# Substitutions in an antibody Fv directed at the anti-sigma F factor antagonist

The target was the anti-sigma F factor antagonist from Eubacteriales: MNLEFEYIKEDKLLIVKIIAEIDHHTTEKLRRKIDNEITRYMPRKVIFNFDKVSFMDSAGIGMIIGRYKIIKMLGGELEIKNVSRSIRKVFEMSGITKIIKLEEGEVYA

The starting binder was an antibody Fv: VH: QVQLVQSGAEVKKPGASVKVSCKASGYTFTTHTISWVRQAPGQGIEWMGWILIKYGKTNYAQKVQGRVTMTTDRSTSTAYMDLRSLRSDDTAVYYCARDSFDFSSSDGDWGGMDVWGQGTTVTVSS VL: DVVMTQSPLSLPVTLGQPASISCRSSQSLVFGFFNLGLNWFQQRPGQSPRRLIYKLSNRSSGVPDRFSGSGSGTDFTLKISRVEAEDVGFYYCMQNLHLPYTFGGGTKVEIK

Backbone model:
Amino acid sequence: MNLEFEYIKEDKLLIVKIIAEIDHHTTEKLRRKIDNEITRYMPRKVIFNFDKVSFMDSAGIGMIIGRYKIIKMLGGELEIKNVSRSIRKVFEMSGITKIIKLEEGEVYA
Amino acid sequence: QVQLVQSGAEVKKPGASVKVSCKASGYTFTTHTISWVRQAPGQGIEWMGWILIKYGKTNYAQKVQGRVTMTTDRSTSTAYMDLRSLRSDDTAVYYCARDSFDFSSSDGDWGGMDVWGQGTTVTVSS
Amino acid sequence: DVVMTQSPLSLPVTLGQPASISCRSSQSLVFGFFNLGLNWFQQRPGQSPRRLIYKLSNRSSGVPDRFSGSGSGTDFTLKISRVEAEDVGFYYCMQNLHLPYTFGGGTKVEIK
């Protein structure tokens, strides 16, 4: 199981726990599953929980940016939490932190 | 062939309203957004807003917020832009344009405005 | 709002010679690995705009290969390798990464 989803109805919050390496082999399936849940729930806020993500490459950055655009087009917001030091550096070098907030702290659920 | 065909030119007095139509063909109407832009005589292009047709979600530029309503009729594949309380500086050519992003496929082109209508001239004069 | 600044405002060109139009954004539209959010449009006299380039450097269908886009970070360029008479008109950059979508002020290309 590469993903776990939790939807908190009263907050219109979708929590996406990613349990996989995020690379060229995995991004197609991850992207489609995430998009299905976003479309199903139309969340006001999405949190990507990275606490199980140990590797991410440029395909992974592309997947994240694409999800950011979809969420913003739907009027929502995207946060990313529990990023390891190495993954944080990937986000920072990519420039993605200029448009997507990296939050520290517990993902409730 | 993807095509957007707009309604004809309009002449209006200040304070009136105008409703411009944009009929789409050659693709599934609900899978894309429609943007509206305008171009005053001798001026550049100003984005007015868009409608996410599948979800009925709109986003309006701050300059026209409160005066504009963007709607659709799915049965005729037609988008509408209604601009109220017209002023002389609303005189422009109004365009509808399709965003190339396809909601039915999250892998679509992320570029903007790949297909444009022919334009609708709106003249506001006393 | 992301401000898009074009230069020059007027670009007289000689047929058969290269031409170059610059666009600068107030925020980055290119993220190390990905070219998102930067588009170029052509508006010939009396016509509606036509998209030339999307995602920084991808030519739209039917656009001649004499048009190319490039750039990084906040600085972008549209090049015409050999100007033809039909290239007369206005050129606009546009960003569609952040709402509201914003256009550059335009560059008028004309034959001198």

All structures and binding outcomes described here were predicted by computation, and none came from an experiment. Binder residues carry the prefix H: (heavy chain) or L: (light chain), and target residues carry none. Numbering is sequential along each chain and follows no antibody scheme.

The site was largely helical. In the starting model, H:Trp50 and H:Leu52 of CDR-H2 joined H:Phe101 and H:Phe103 of CDR-H3 around Met73. H:Tyr55 lay against Thr39, Met42 and Leu74, H:Trp110 met Gly66 and Lys69, and H:Asp107 formed a salt bridge with Arg31. CDR-L1 covered a mostly nonpolar patch that included Ile61, Ile65, Gly95 and Ile99.

(1) Tyrosine in place of L:Phe34 in CDR-L1, compared with the starting design, was predicted to preserve affinity. The phenylalanine had rested on Ser58, Ile61, Gly62 and Ile65, whereas the tyrosine kept only the isoleucines. The pose shifted, bringing H:Thr33 to Met73 but drawing L:Leu36 off Ile65. The added hydroxyl seemed to rearrange contacts without net benefit, and the starting design remained the running best.

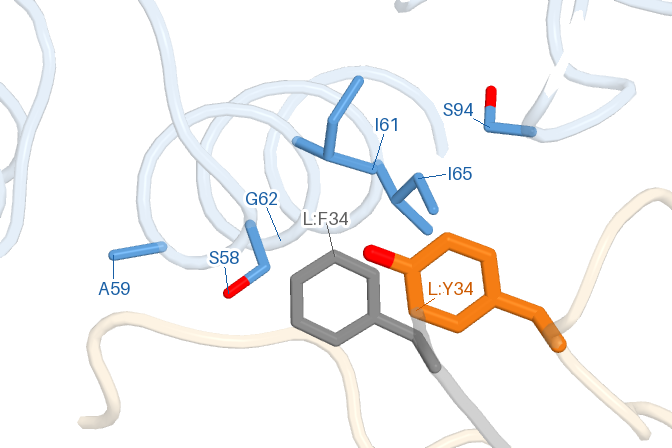
Tyrosine (orange) in place of L:Phe34 (gray), with target residues including Ser58, Ile61, Gly62 and Ile65 in blue. Each close-up shows one of several predicted models, with close polar atoms joined by dashes; the text goes by what most predictions agree on, which may be fewer bonds.

(2) The set of isoleucine in place of H:Phe103, leucine in place of L:Phe33 and phenylalanine in place of L:Leu36 outperformed the running best in predicted binding. In a shifted pose, position 103 of CDR-H3 left Met73 for Ile70 and gained a backbone hydrogen bond to Arg67, while H:Phe101 reached Gly66 and Lys69. In CDR-L1, position 33 left Ser58 and only brushed Met93, Ser94 and Gly95, and position 36 lost Ile65. Closer seating of CDR-H3 along the helix may have supplied the gain, though no substitution was isolated. All three were carried forward.

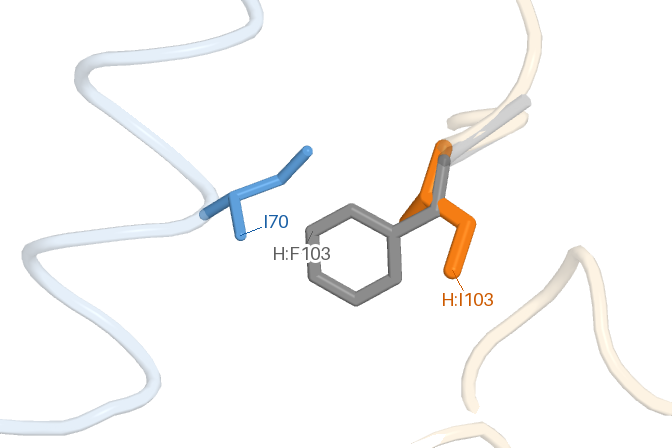
Isoleucine in place of H:Phe103 beside Ile70, with the old binder laid onto the new pose.

(3) Phenylalanine in place of H:Leu52, serine in place of H:Tyr55 and asparagine in place of H:Ser106 were predicted to make a far poorer binder than the running best. In CDR-H2, the leucine had touched Met73, and the tyrosine had hydrogen-bonded to Thr39 while covering Met42, Ile70 and Leu74. In CDR-H3, H:Ser106 had bonded to Met63, backbone to backbone. The variant could not be placed reliably, so its contacts were unknown. Removing a broad ring from a nonpolar surface was one plausible cause, and the set was discarded.

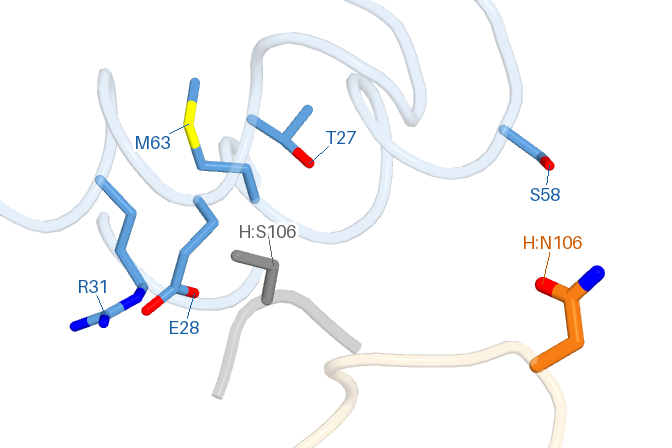
Asparagine in place of H:Ser106 near Thr27, Arg31 and Met63, with the variant laid onto the earlier pose.

(4) With leucine in place of L:Phe34, the modelled binder gripped the target about as well as the running best. The phenylalanine by now had no stable contact, whereas the leucine lay against Gly95 and Ile99 and formed a hydrogen bond between its backbone and that of Ser94. Elsewhere, H:Trp110 exchanged Tyr68 for Gly62. The added contacts brought no evident advantage, and the substitution was not kept.

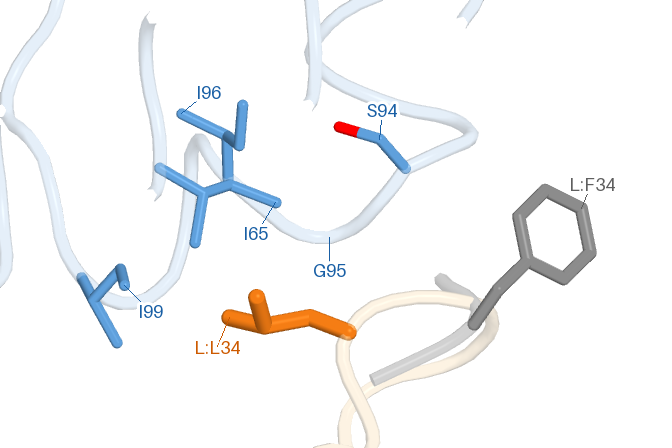
Leucine in place of L:Phe34 near Ser94, Gly95 and Ile99, with the old binder laid onto the new pose.

(5) When leucine was put in place of H:Ile103, alanine in place of H:Gly108 and isoleucine in place of L:Leu33, computed binding stayed flat. H:Leu103 retained Ile70 but lost the backbone bond to Arg67. The alanine in CDR-H3 pressed on Gly62 and Ile65, which the glycine had only grazed, and L:Ile33 gained a backbone bond with Ser94. These conservative changes may have offset one another or simply mattered little. The running best stood.

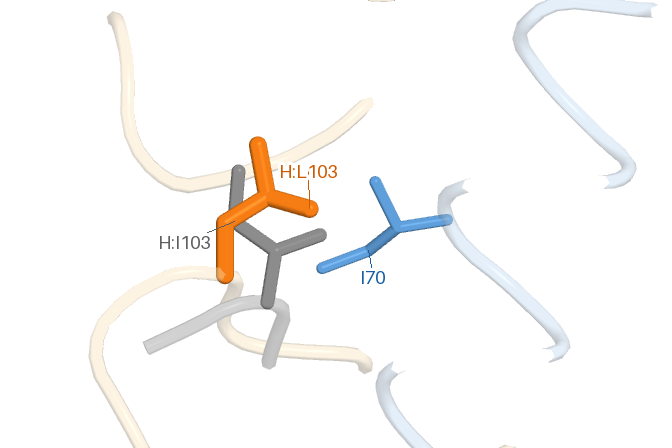
Leucine in place of H:Ile103, beside Ile70.

(6) For lysine in place of H:Tyr55, threonine in place of H:Ser106 and asparagine in place of H:Gly108, the predicted advantage went to the running best. The lysine still reached Thr39 and Met42, but not Ile70 or Leu74. The pose shifted, position 106 traded Met63 for Glu28 and Arg31, and the asparagine found no lasting partner. As in trial 3, losing the tyrosine's nonpolar coverage was a reasonable but unproven explanation. The set was dropped.

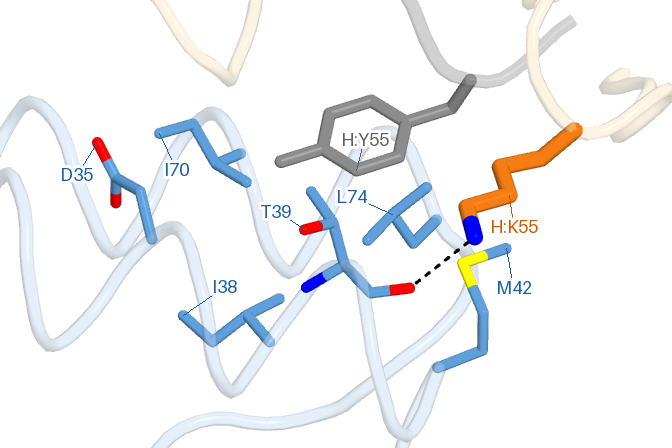
Lysine in place of H:Tyr55, with Thr39, Met42, Ile70 and Leu74.

(7) Valine in place of H:Thr33, leucine in place of L:Phe34 and phenylalanine in place of L:Leu97 were predicted to enhance affinity over the running best. The valine in CDR-H1 kept the contact with Met73, offering that nonpolar side chain a methyl group where threonine had a hydroxyl. The light-chain positions had both been unengaged, but now L:Leu34 met Ile65, Ser94, Gly95 and Ile96, and L:Phe97 of CDR-L3 met Tyr68. Because L:Leu34 alone had been neutral in trial 4, the gain probably required at least one of its companions. All three were carried forward.

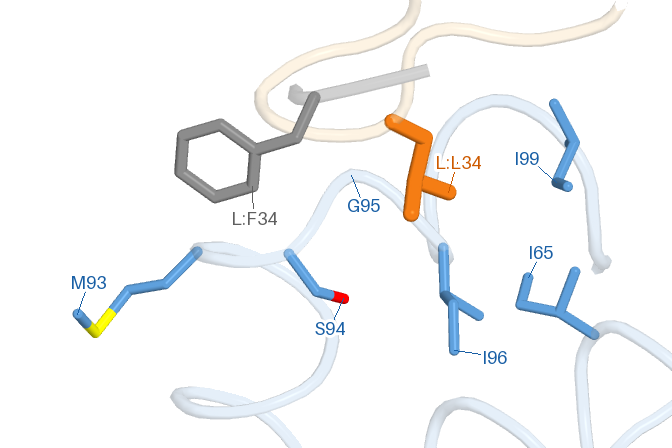
Leucine in place of L:Phe34, with Ile65, Ser94, Gly95 and Ile96.

(8) The CDR-H3 set of leucine in place of H:Asp99, asparagine in place of H:Ser106 and leucine in place of H:Asp107 matched the running best in predicted binding. Both aspartates had been at the margin of the interface, and the leucines stayed marginal, apparently finding little surface to bury. The asparagine gave up the backbone bond with Met63 but hydrogen-bonded to Thr27 and lay against Arg31 and Met63. Its tolerance here pointed toward the CDR-H2 substitutions as the trouble in trial 3, although the background differed. None was kept.

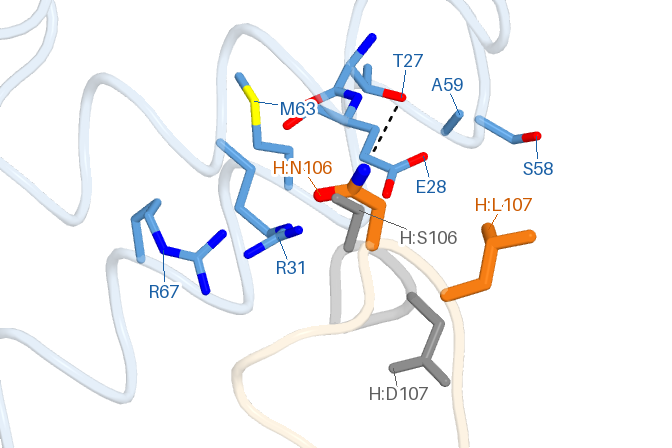
Asparagine in place of H:Ser106 and leucine in place of H:Asp107, with Thr27, Arg31, Ser58, Ala59 and Met63.

(9) Against the running best, phenylalanine in place of H:Trp50, lysine in place of H:Ser106 and isoleucine in place of L:Leu34 were predicted to leave binding essentially unchanged. The smaller ring still met Met73, and the isoleucine covered much the same patch as leucine, exchanging Ser94 for Ile99. The lysine lost the bond with Met63 and merely skimmed Glu28. Similar hydrophobic side chains thus seemed acceptable at H:50 and L:34, but the running best was retained.

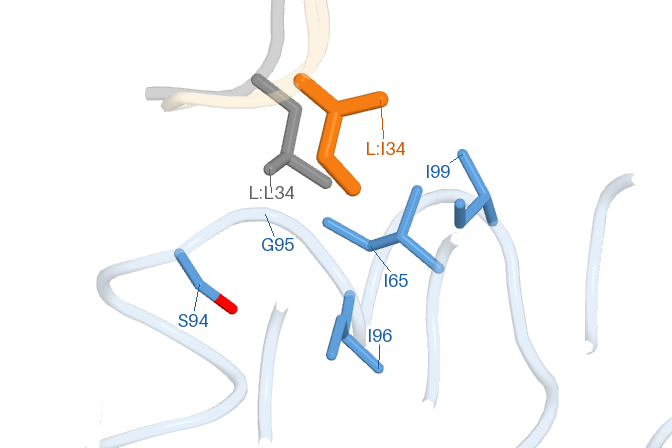
Isoleucine in place of L:Leu34, with Ile65, Gly95, Ile96 and Ile99.

(10) With tyrosine in place of H:Gly108, arginine in place of L:Phe31 and phenylalanine in place of L:Leu34, the modelled binder gripped the target less well than the running best. The tyrosine reached Ile65, and position 34 kept its partners. In CDR-L1, L:Phe31 had lain against Lys98 and Ile99, but the arginine kept only Ile99, perhaps repelled by the lysine's like charge. The bond from H:Ser106 to Met63 also disappeared, though trials 8 and 9 had tolerated that loss. The set was rejected.

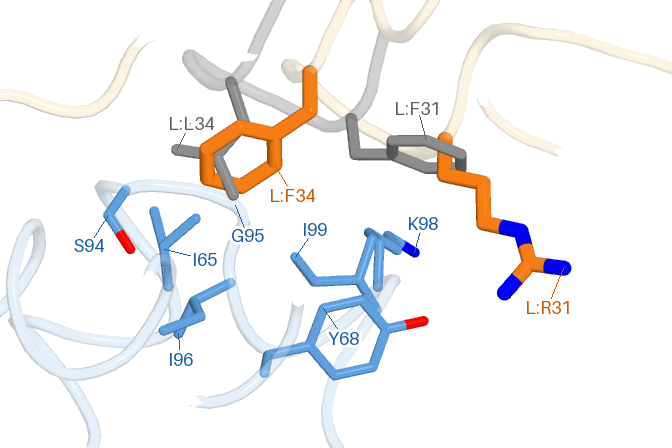
Phenylalanine in place of L:Leu34 and arginine in place of L:Phe31, with Ile65, Gly95, Lys98 and Ile99.

(11) When arginine was put in place of L:Pro100 in CDR-L3, computed binding rose above that of the running best. Neither residue made steady contact with the target. However, the adjacent L:Leu99 now settled on Lys72 and Met73, and L:Leu34 gained Ile99 as L:Phe36 lost it. Proline restricts the backbone, so its removal may have let the loop fit more closely. The contacts did not show whether arginine itself mattered. The substitution was carried forward.

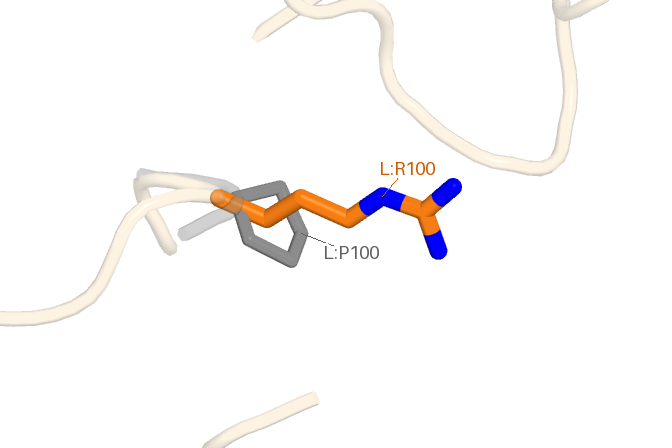
Arginine in place of L:Pro100, with no target residue near enough to be drawn.

(12) Between glutamate in place of L:Phe31 and the running best, predicted binding favored the running best. Glutamate touched Lys98 and Ile99 just as phenylalanine had, but no salt bridge to the lysine appeared. The cost presumably came from setting a carboxylate against nonpolar surface that a ring had covered. The phenylalanine was retained.

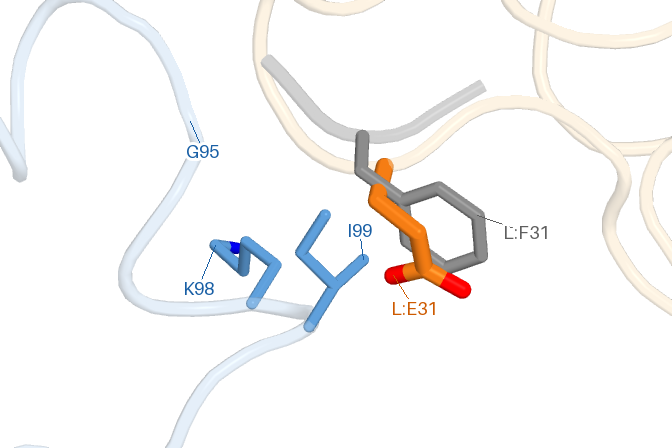
Glutamate in place of L:Phe31, with Gly95, Lys98 and Ile99.

(13) Aspartate in place of H:Phe101, isoleucine in place of L:Phe31 and tyrosine in place of L:Phe97 were predicted to reduce affinity greatly relative to the running best. H:Phe101 had spanned Gly66, Lys69 and Ile70, whereas the aspartate had no steady partner, and nearby H:Ile103 lost Arg67 and Ile70. L:Ile31 left Lys98 and only grazed Ser94, Gly95 and Ile99. Position 97, by then in only glancing contact, gained a backbone bond to Lys72. Loosening of both CDR-H3 and CDR-L1 probably explained the large decline, and the set was discarded.

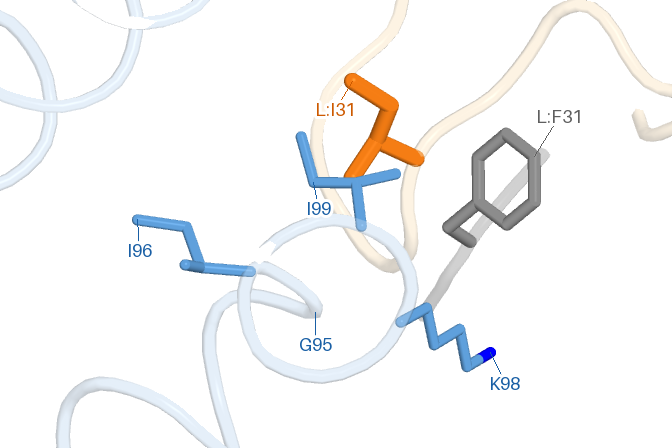
Isoleucine in place of L:Phe31, with Gly95, Ile96, Lys98 and Ile99.

(14) Aspartate in place of L:Leu33 matched the running best in predicted binding. Both residues lay against Ser94 and hydrogen-bonded to it backbone to backbone. Such a bond requires no particular side chain, which may explain why a charge was tolerated. The leucine stayed.

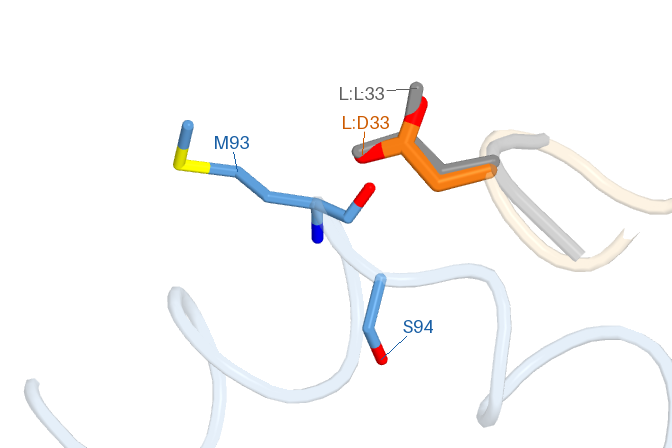
Aspartate in place of L:Leu33, with Met93 and Ser94.

The best design overall emerged from trial 11 and was predicted to bind far better than the starting Fv. It carried H:Val33, H:Ile103, L:Leu33, L:Leu34, L:Phe36, L:Phe97 and L:Arg100: VH: QVQLVQSGAEVKKPGASVKVSCKASGYTFTTHVISWVRQAPGQGIEWMGWILIKYGKTNYAQKVQGRVTMTTDRSTSTAYMDLRSLRSDDTAVYYCARDSFDISSSDGDWGGMDVWGQGTTVTVSS VL: DVVMTQSPLSLPVTLGQPASISCRSSQSLVFGLLNFGLNWFQQRPGQSPRRLIYKLSNRSSGVPDRFSGSGSGTDFTLKISRVEAEDVGFYYCMQNFHLRYTFGGGTKVEIK

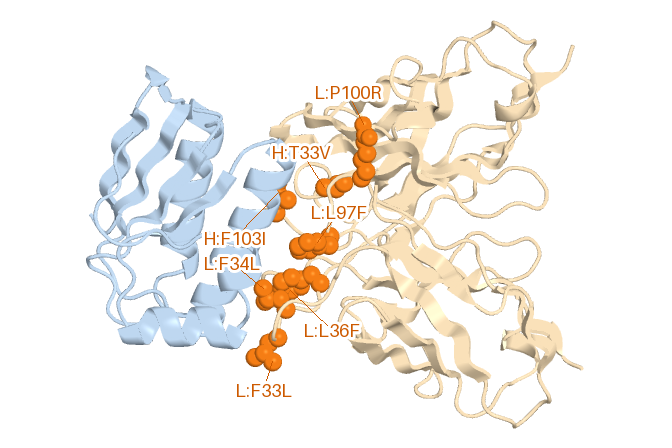
The final complex, with the target pale blue, the binder pale orange and the side chains that differ from the start as orange spheres.

For this target, the predictions favored nonpolar coverage of the helical surface from Ile65 to Leu74, supported by hydrogen bonds from the binder's backbone. H:Val33, H:Trp50 and L:Leu99 surrounded Met73, with the leucine engaging once arginine replaced the neighboring proline. Aromatic rings appeared to suit H:55 against Thr39, Met42 and Leu74, H:101 against Gly66, Lys69 and Ile70, and L:31 against Lys98 and Ile99, although only L:31 was tested alone. H:Trp110 also lay along the helix but was never varied. A branched aliphatic residue served at H:103 beside Ile70, while L:34 accepted several hydrophobic side chains, and L:33 and H:106 tolerated even charged ones.

The predictions argued against trading the rings at H:55, H:101 and L:31 for small or charged side chains, even where an opposite charge lay nearby, and they showed no benefit from adding hydrophobic residues at the margins of CDR-H3.